The target is an abortive infection family protein from Lactobacillaceae.

Target sequence: MNLKQPPKVLVDPAEIMNIGYVKKILNNAKEDLLNNDLDSVVTKSRTIIETVFIAILRKHQIDFKENGDIGHYRSLVNKTLGMKPDNRWDKNVSSLISGLNKIVDSITTMRNINSDSHGSSNRVKINEAEAELILNSAVNISVYSLRVDGRKEKIVLILRKHPTNEI

Starting binder sequence: SRSEFLKELNGILEGQIEIAIAALIIENGEEPTPEELAEIFVSLGLNSASEVERILETYEKNEVYAPIFSDPKAILEAFEKAERERQ

The two are predicted to dock like this:
């Protein structure tokens, strides 16, 4: 009696977004790239970023409206990750925020350019190398945001007595 | 338009450069060497010295990055070396 399957789905929502769901979206985007479905690569690139930002905000129990406003999610993520300057690293934190903003804004604008052109011959054609750059950029910003989030939690645990967690 | 799209691709490239530099500084506790900067440029797909020169000029008046890019000759030499070694 006893042997309930360990519930894989009872993990922290951030773990689900970090491990399984983001990897699935990425693999689907790689398949889209191989199938020359380059507009779908751009759409999935935005979805990867949005998914990671929402996961970070939910993990920290931040109130927000889940309305697709990635710029707002980015602003909240920057605040949540404690972007208050440190003596040694305040310029580097500002630089990280600037890079995140540029990538997020550019991917958002690219989707808007294609949406404004949909249904006509004005649709911007992209090539495989451009789609791959966009996808890799979305992965990079997502992984780096998760890494920063993990480091912030680690720093807090070091500065305060670590509560005993059973996991 | 294609022109608007290419502007946004350039924005992505700049964002990637800035994130990569910030990551190195945070991880290493030091500003990147010319060799590390060159490796960033190569990994991002820059394949000519003129592209690297354009990037360095973009940041010439930037208070954060101008000091980091303070030796453009060394960065260009490191880039050209890294490019040769990848072939």
């Amino acid at each position: 009696m006893n042997l309930k399957q360990p519930p894989k789905v009872l993990v922290d929502p951030a773990e689900i977004m970090n491990i399984g769901y983001v990897k699935k979206i990425l693999n689907n985007a790689k398949e889209d790239l191989l199938n020359n479905d380059l507009d779908s690569v751009v759409t999935k690139s935005r979805t990867i970023i949005e998914t990671v930002f929402i996961a970070i905000l939910r993990k920290h129990q931040i109130d927000f409206k889940e309305n697709g406003d990635i710029g707002h999610y980015r602003s909240l993520v920057n605040k949540t990750l404690g972007m208050k300057p440190d003596n040694r690293w305040d310029k580097n934190v500002s630089s990280l925020i600037s890079g995140l903003n540029k990538i997020v804004d550019s991917i958002t604008t690219m989707r808007n350019i294609n949406s404004d052109s949909h249904g006509s011959s004005n649709r911007v054609k992209i090539n495989e190398a451009e789609a791959e750059l966009i996808l890799n950029s979305a992965v990079n910003i997502s992984v780096y945001s998760l890494r920063v989030d993990g480091r912030k939690e680690k720093i807090v645990l070091i500065l305060r007595k670590h509560p005993t967690n059973e996991i | 338009s294609r022109s608007e799209f290419l502007k946004e691709l350039n924005g992505i490239l700049e964002g990637q450069i800035e994130i990569a530099i910030a990551a190195l500084i945070i991880e290493n506790g030091e500003e990147p060497t010319p060799e590390e900067l060159a490796e960033i440029f190569v990994s991002l797909g820059l394949n000519s010295a003129s592209e690297v020169e354009r990037i360095l000029e973009t940041y010439e008046k930037n208070e954060v990055y101008a000091p980091i890019f303070s030796d453009p000759k060394a960065i260009l030499e490191a880039f050209e070396k890294a490019e040769r070694e990848r072939q």

Every structure and every shift in binding described here comes from a computer prediction, not from an experiment.

## Variant 1: positions 15, 16 and 18

With G15L/Q16R/E18R, predicted binding is far weaker than for the starting design, our initial baseline. In that design, binder Gly15 sits close to target Gly99, Lys102 and Ile103, Gln16 hydrogen-bonds to target Ser137, and Glu18 forms a salt bridge with Lys102. The variant has no reliable placement on the target. Crowding at 15 or charge repulsion at 18 could contribute, but we cannot separate the changes.

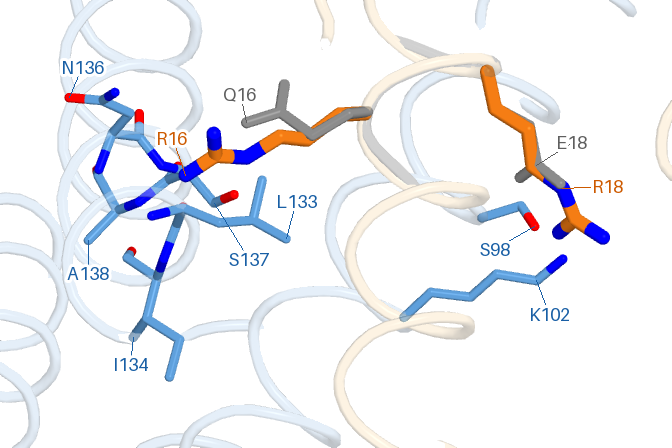
Q16R and E18R are laid onto the baseline pose near Lys102 and Ser137, with old side chains gray, new ones orange and target residues blue. Dashes in these pictures mark polar contacts in a single prediction; the text counts only contacts that most of the models share.

## Variant 2: positions 6, 16 and 18

L6F/Q16Y/E18R ranks far worse. Binder Leu6 only grazes target Glu130, so there is little contact to lose there. Tyrosine, however, replaces the compact amide of Gln16 with a bulky ring, and arginine again reverses the charge facing target Lys102. Either could explain why the prediction finds no convincing pose.

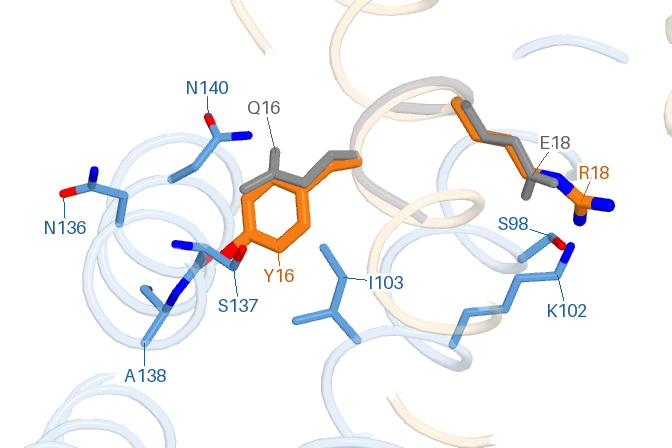
Q16Y and E18R are overlaid on the baseline pose, beside target Lys102, Ile103 and Ser137.

## Variant 3: position 8

E8D is computed to be unfavorable. Binder Glu8 hydrogen-bonds to target Ser106 and lies against Ser106, Thr109 and Met110. Aspartate keeps the charge but is one carbon shorter, and the pose becomes uncertain. That suggests reach matters here.

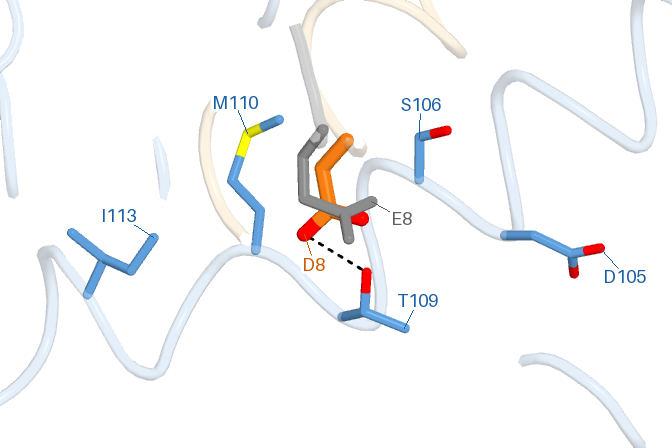
E8D is shown with target Ser106, Thr109 and Met110.

## Variant 4: position 11

G11R comes out ahead in the prediction and becomes the baseline. Like the glycine, the arginine only brushes target Lys102 and Ser106, so its own contacts do not explain the gain.

Elsewhere, binder Glu18 gains a hydrogen bond to the backbone of target Gly99, binder Ser43 pairs backbones with target Lys8, and binder Tyr65 meets target Ser95. Binder Gln16 loses its packing on target Ile103 and its bond to Ser137. Arginine favors a helix more than glycine does, so it may help by steadying the binder's first helix.

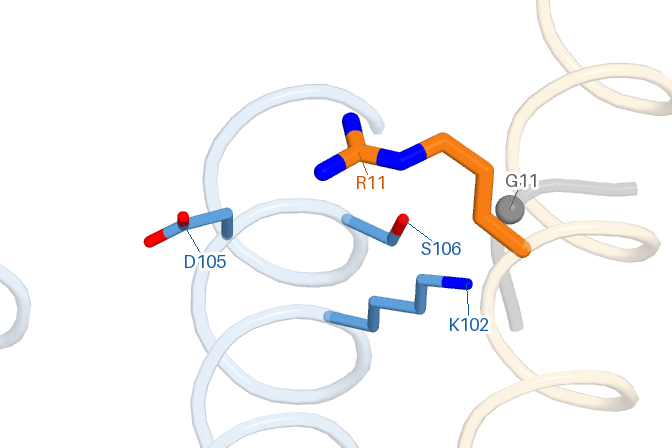
G11R appears beside target Lys102, Asp105 and Ser106.

## Variant 5: positions 5, 14 and 47

Computed binding drops sharply with F5L/E14R/N47A, and no dependable pose emerges. In the baseline, binder Phe5 rests on a hydrophobic patch of target Met110, Val124 and Ile126. Glu14 pairs with target Lys102, and Asn47, in a binder loop, hydrogen-bonds to the backbone of target Asn2. The changes shrink the first side chain, reverse the charge of the second and remove the amide of the third, so we cannot blame any one.

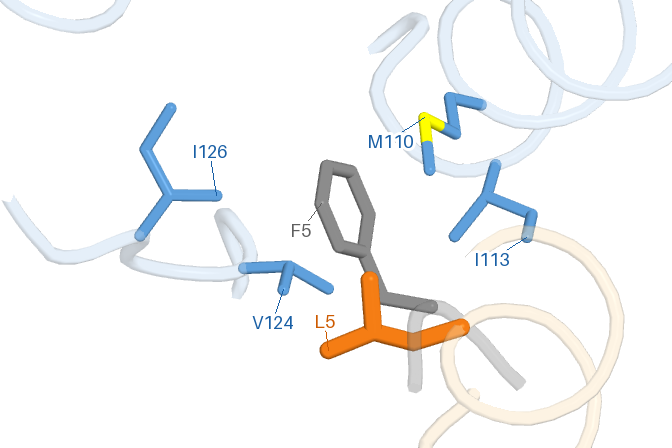
F5L is placed on the baseline pose, facing target Met110, Val124 and Ile126.

## Variant 6: position 16

Q16R on its own ranks far worse. In this baseline, binder Gln16 leans on target Ser137 and hydrogen-bonds to Asn140. With arginine, the binder cannot be placed with confidence. A long, charged side chain probably fits poorly where a neutral amide sits against the target helix.

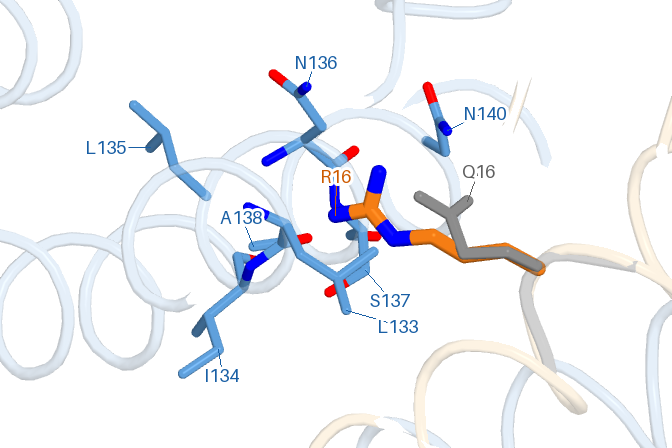
Q16R is superimposed on the baseline pose near target Leu133, Ser137 and Asn140.

## Variant 7: position 19

For I19K, predicted binding is much weaker. Binder Ile19 nestles against target Gly99, Ile141 and Tyr144, a largely nonpolar surface. The lysine variant has no trustworthy pose, plausibly because it would bury a charge without a partner.

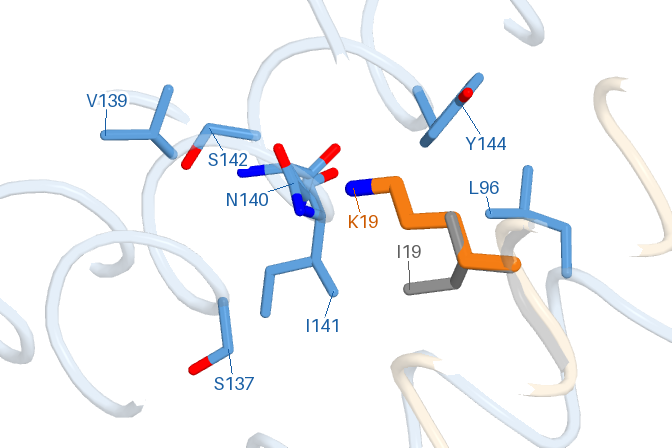
I19K is laid onto the baseline pose, with target Leu96, Ile141 and Tyr144.

## Variant 8: position 8

E8S falls far behind in the prediction, again without a well-defined pose. Serine can form hydrogen bonds, but it is probably too small to cover target Ser106, Thr109 and Met110 as binder Glu8 does. Both shorter side chains have now fared poorly here.

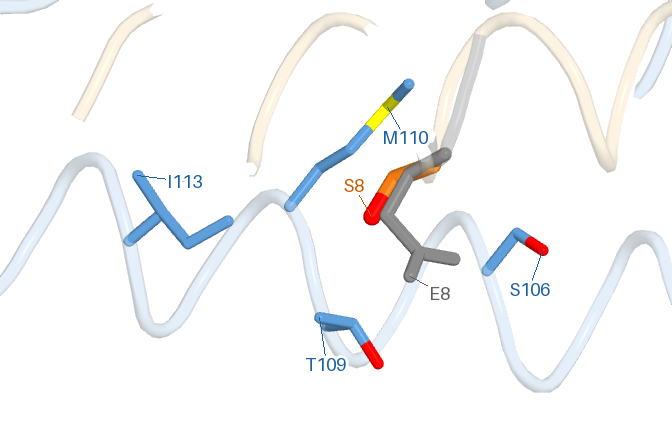
E8S is drawn next to target Ser106, Thr109 and Met110.

## Variant 9: position 19

I19V ranks about the same, and the baseline stays. Valine keeps the isoleucine's contacts with target Gly99, Ile141 and Tyr144 and adds Leu96. Meanwhile, binder Ile12 loses target Ile103 and Leu133, and binder Glu18 loses its bond to Gly99. Set beside the lysine result, this suggests that nonpolar character matters more than exact size.

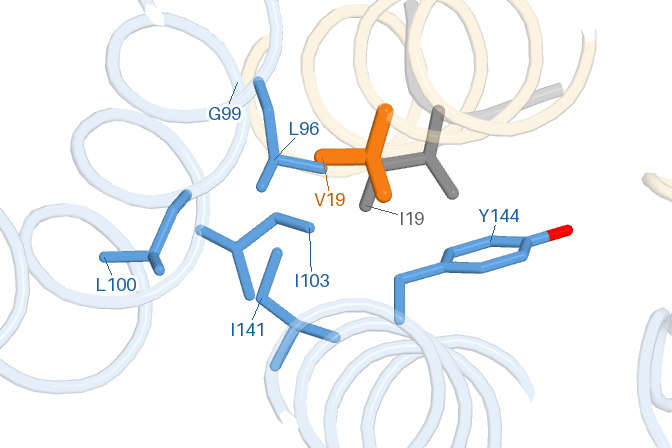
I19V sits among target Leu96, Gly99, Ile141 and Tyr144.

## Variant 10: position 4

Computed binding goes down with E4Y. Binder Glu4 hardly reaches target Ile113, whereas tyrosine lies against both Thr109 and Ile113. But the binder shifts. It gains some contacts, including the bond from Gln16 to target Ser137, while binder Glu18 loses its hydrogen bonds to target Ser98 and Gly99 and its packing on Lys102. Better local contact apparently does not pay for the disturbance farther along the helix.

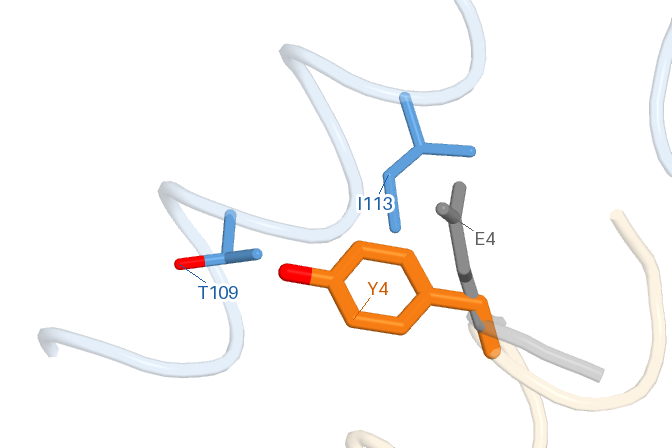
E4Y is shown against target Thr109 and Ile113.

## Variant 11: position 23

A23L is computed to be favorable, and we carry it forward. Binder Ala23 scarcely reaches target Tyr144, while leucine packs against Tyr144 and Arg147, probably filling spare room. Binder Arg11 also gains a salt bridge with target Asp105, and binder Ile19 regains target Leu100. The gain comes despite lost contacts from binder Ile25 to target Asn92 and from binder Tyr65 to target Ser95.

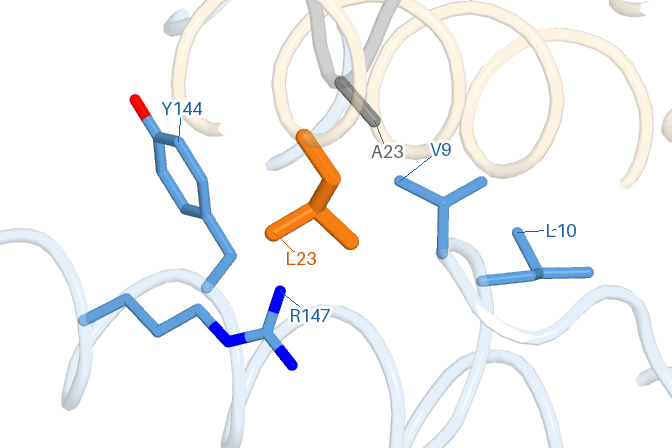
A23L appears with target Tyr144 and Arg147.

## Variant 12: position 18

E18M ranks far worse. Binder Glu18 hydrogen-bonds to target Ser98 and the Gly99 backbone, and forms a salt bridge with Lys102. Methionine keeps none of these bonds and only skims target Ser95 and Gly99. The bridge from binder Arg11 to target Asp105 also disappears. This site seems to need the carboxylate, which fits the earlier variants carrying arginine here.

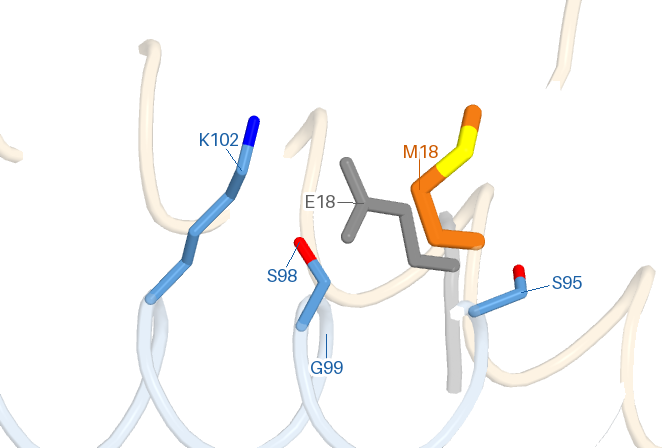
E18M is drawn near target Ser95, Ser98, Gly99 and Lys102.

## Variant 13: positions 8 and 64

Predicted binding is stronger with E8L/V64Y, which becomes the baseline. Binder Leu8 gives up the glutamate's hydrogen bond but still covers target Ser106, Thr109 and Met110. In a binder loop, Val64 contacts only target Ser95, whereas tyrosine adds Lys91 and Asn92 and hydrogen-bonds to the latter. The pose shifts, bringing binder Ile19 and Leu23 onto target Leu96 and breaking the bridge from binder Arg11 to target Asp105.

We cannot divide the credit. Still, position 8 can evidently do without a charge, and what aspartate and serine lack may be nonpolar surface for packing.

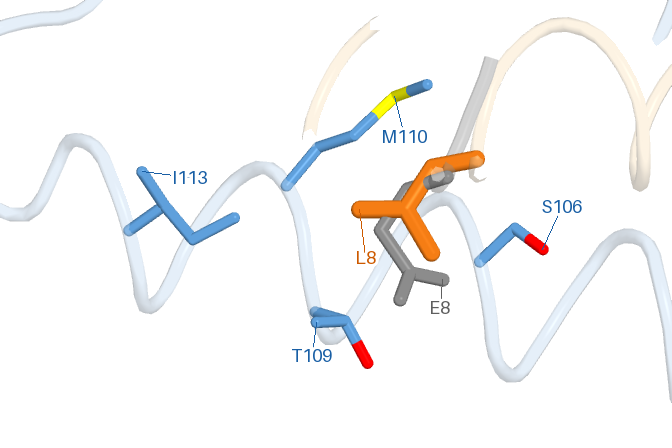
E8L is shown beside target Ser106, Thr109 and Met110.

## Variant 14: positions 9, 19 and 27

L9I/I19V/E27K ranks better, and all three changes enter the baseline. Binder Ile9 keeps the leucine's contacts with target Met110, Glu130 and Ile134 and adds Met1. Binder Val19 holds target Leu96, Gly99 and Leu100 but lets go of Ile141 and Tyr144. Binder Lys27 has no lasting contact, giving up the glutamate's salt bridge with target Arg147.

As the pose shifts, binder Leu23 leaves target Tyr144, binder Arg11 settles on target Lys102, and binder Gln16 recovers target Ile103 and its bond to Ser137. This reseating may explain the gain, but no single change can claim it.

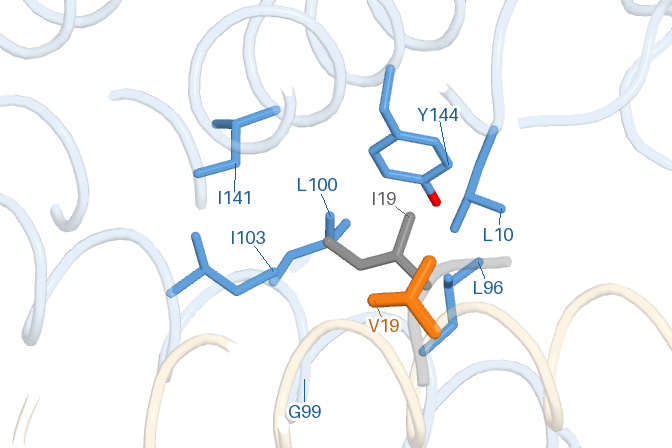
I19V is drawn with target Leu96, Gly99, Leu100, Ile141 and Tyr144.

## Variant 15: position 16

On this baseline, Q16R comes out far behind in the prediction. Arginine keeps the glutamine's packing on target Ile103 and Ser137 and its hydrogen bond to Ser137, but loses the bond to Asn140. The binder moves, separating its Arg11, Ala22 and Ile26 from target Lys102, Ser95 and Asn92, respectively. The longer side chain seems to fit only by displacing the helix.

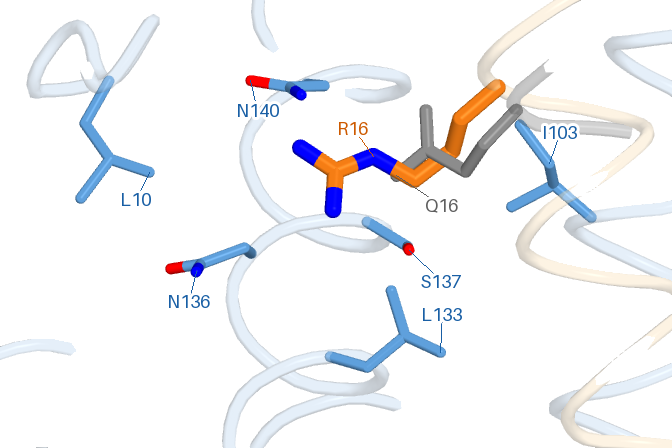
Q16R is shown near target Ile103, Ser137 and Asn140.

## What this target wants

The best design is variant 14, carrying E8L/L9I/G11R/I19V/A23L/E27K/V64Y. It ranks far better than the start, with a confidently predicted interface.

Final binder sequence: SRSEFLKLINRILEGQIEVAIALLIIKNGEEPTPEELAEIFVSLGLNSASEVERILETYEKNEYYAPIFSDPKAILEAFEKAERERQ

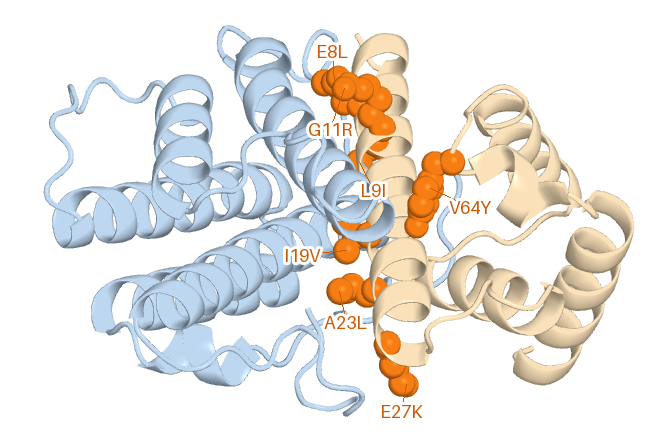
The final complex shows the target in pale blue, the binder in pale orange and the changed side chains as orange spheres.

The predictions favor a binder whose first helix lays a nonpolar face along the target. Binder Phe5, Leu8, Ile9 and Ile12 surround target Met110, while Val19, Ala22 and Leu23 gather on target Leu96. Position 8 appears to need a side chain with enough body to pack, position 19 accepts isoleucine or valine, and position 23 prefers leucine to alanine.

Among the polar residues, the predictions favor glutamine at 16, bonding to target Ser137 and Asn140, and glutamate at 18, pairing with target Lys102. Arginine outranks glycine at 11. Binder Arg2 and Glu14 add salt bridges to target Glu130 and Lys102, and loop residues Asn47 and Tyr64 bond to target Asn2 and Asn92, though none of these four is tested alone.

The predictions argue against tyrosine at 4, aspartate or serine at 8, arginine at 16, lysine at 19 and giving up the acid at 18.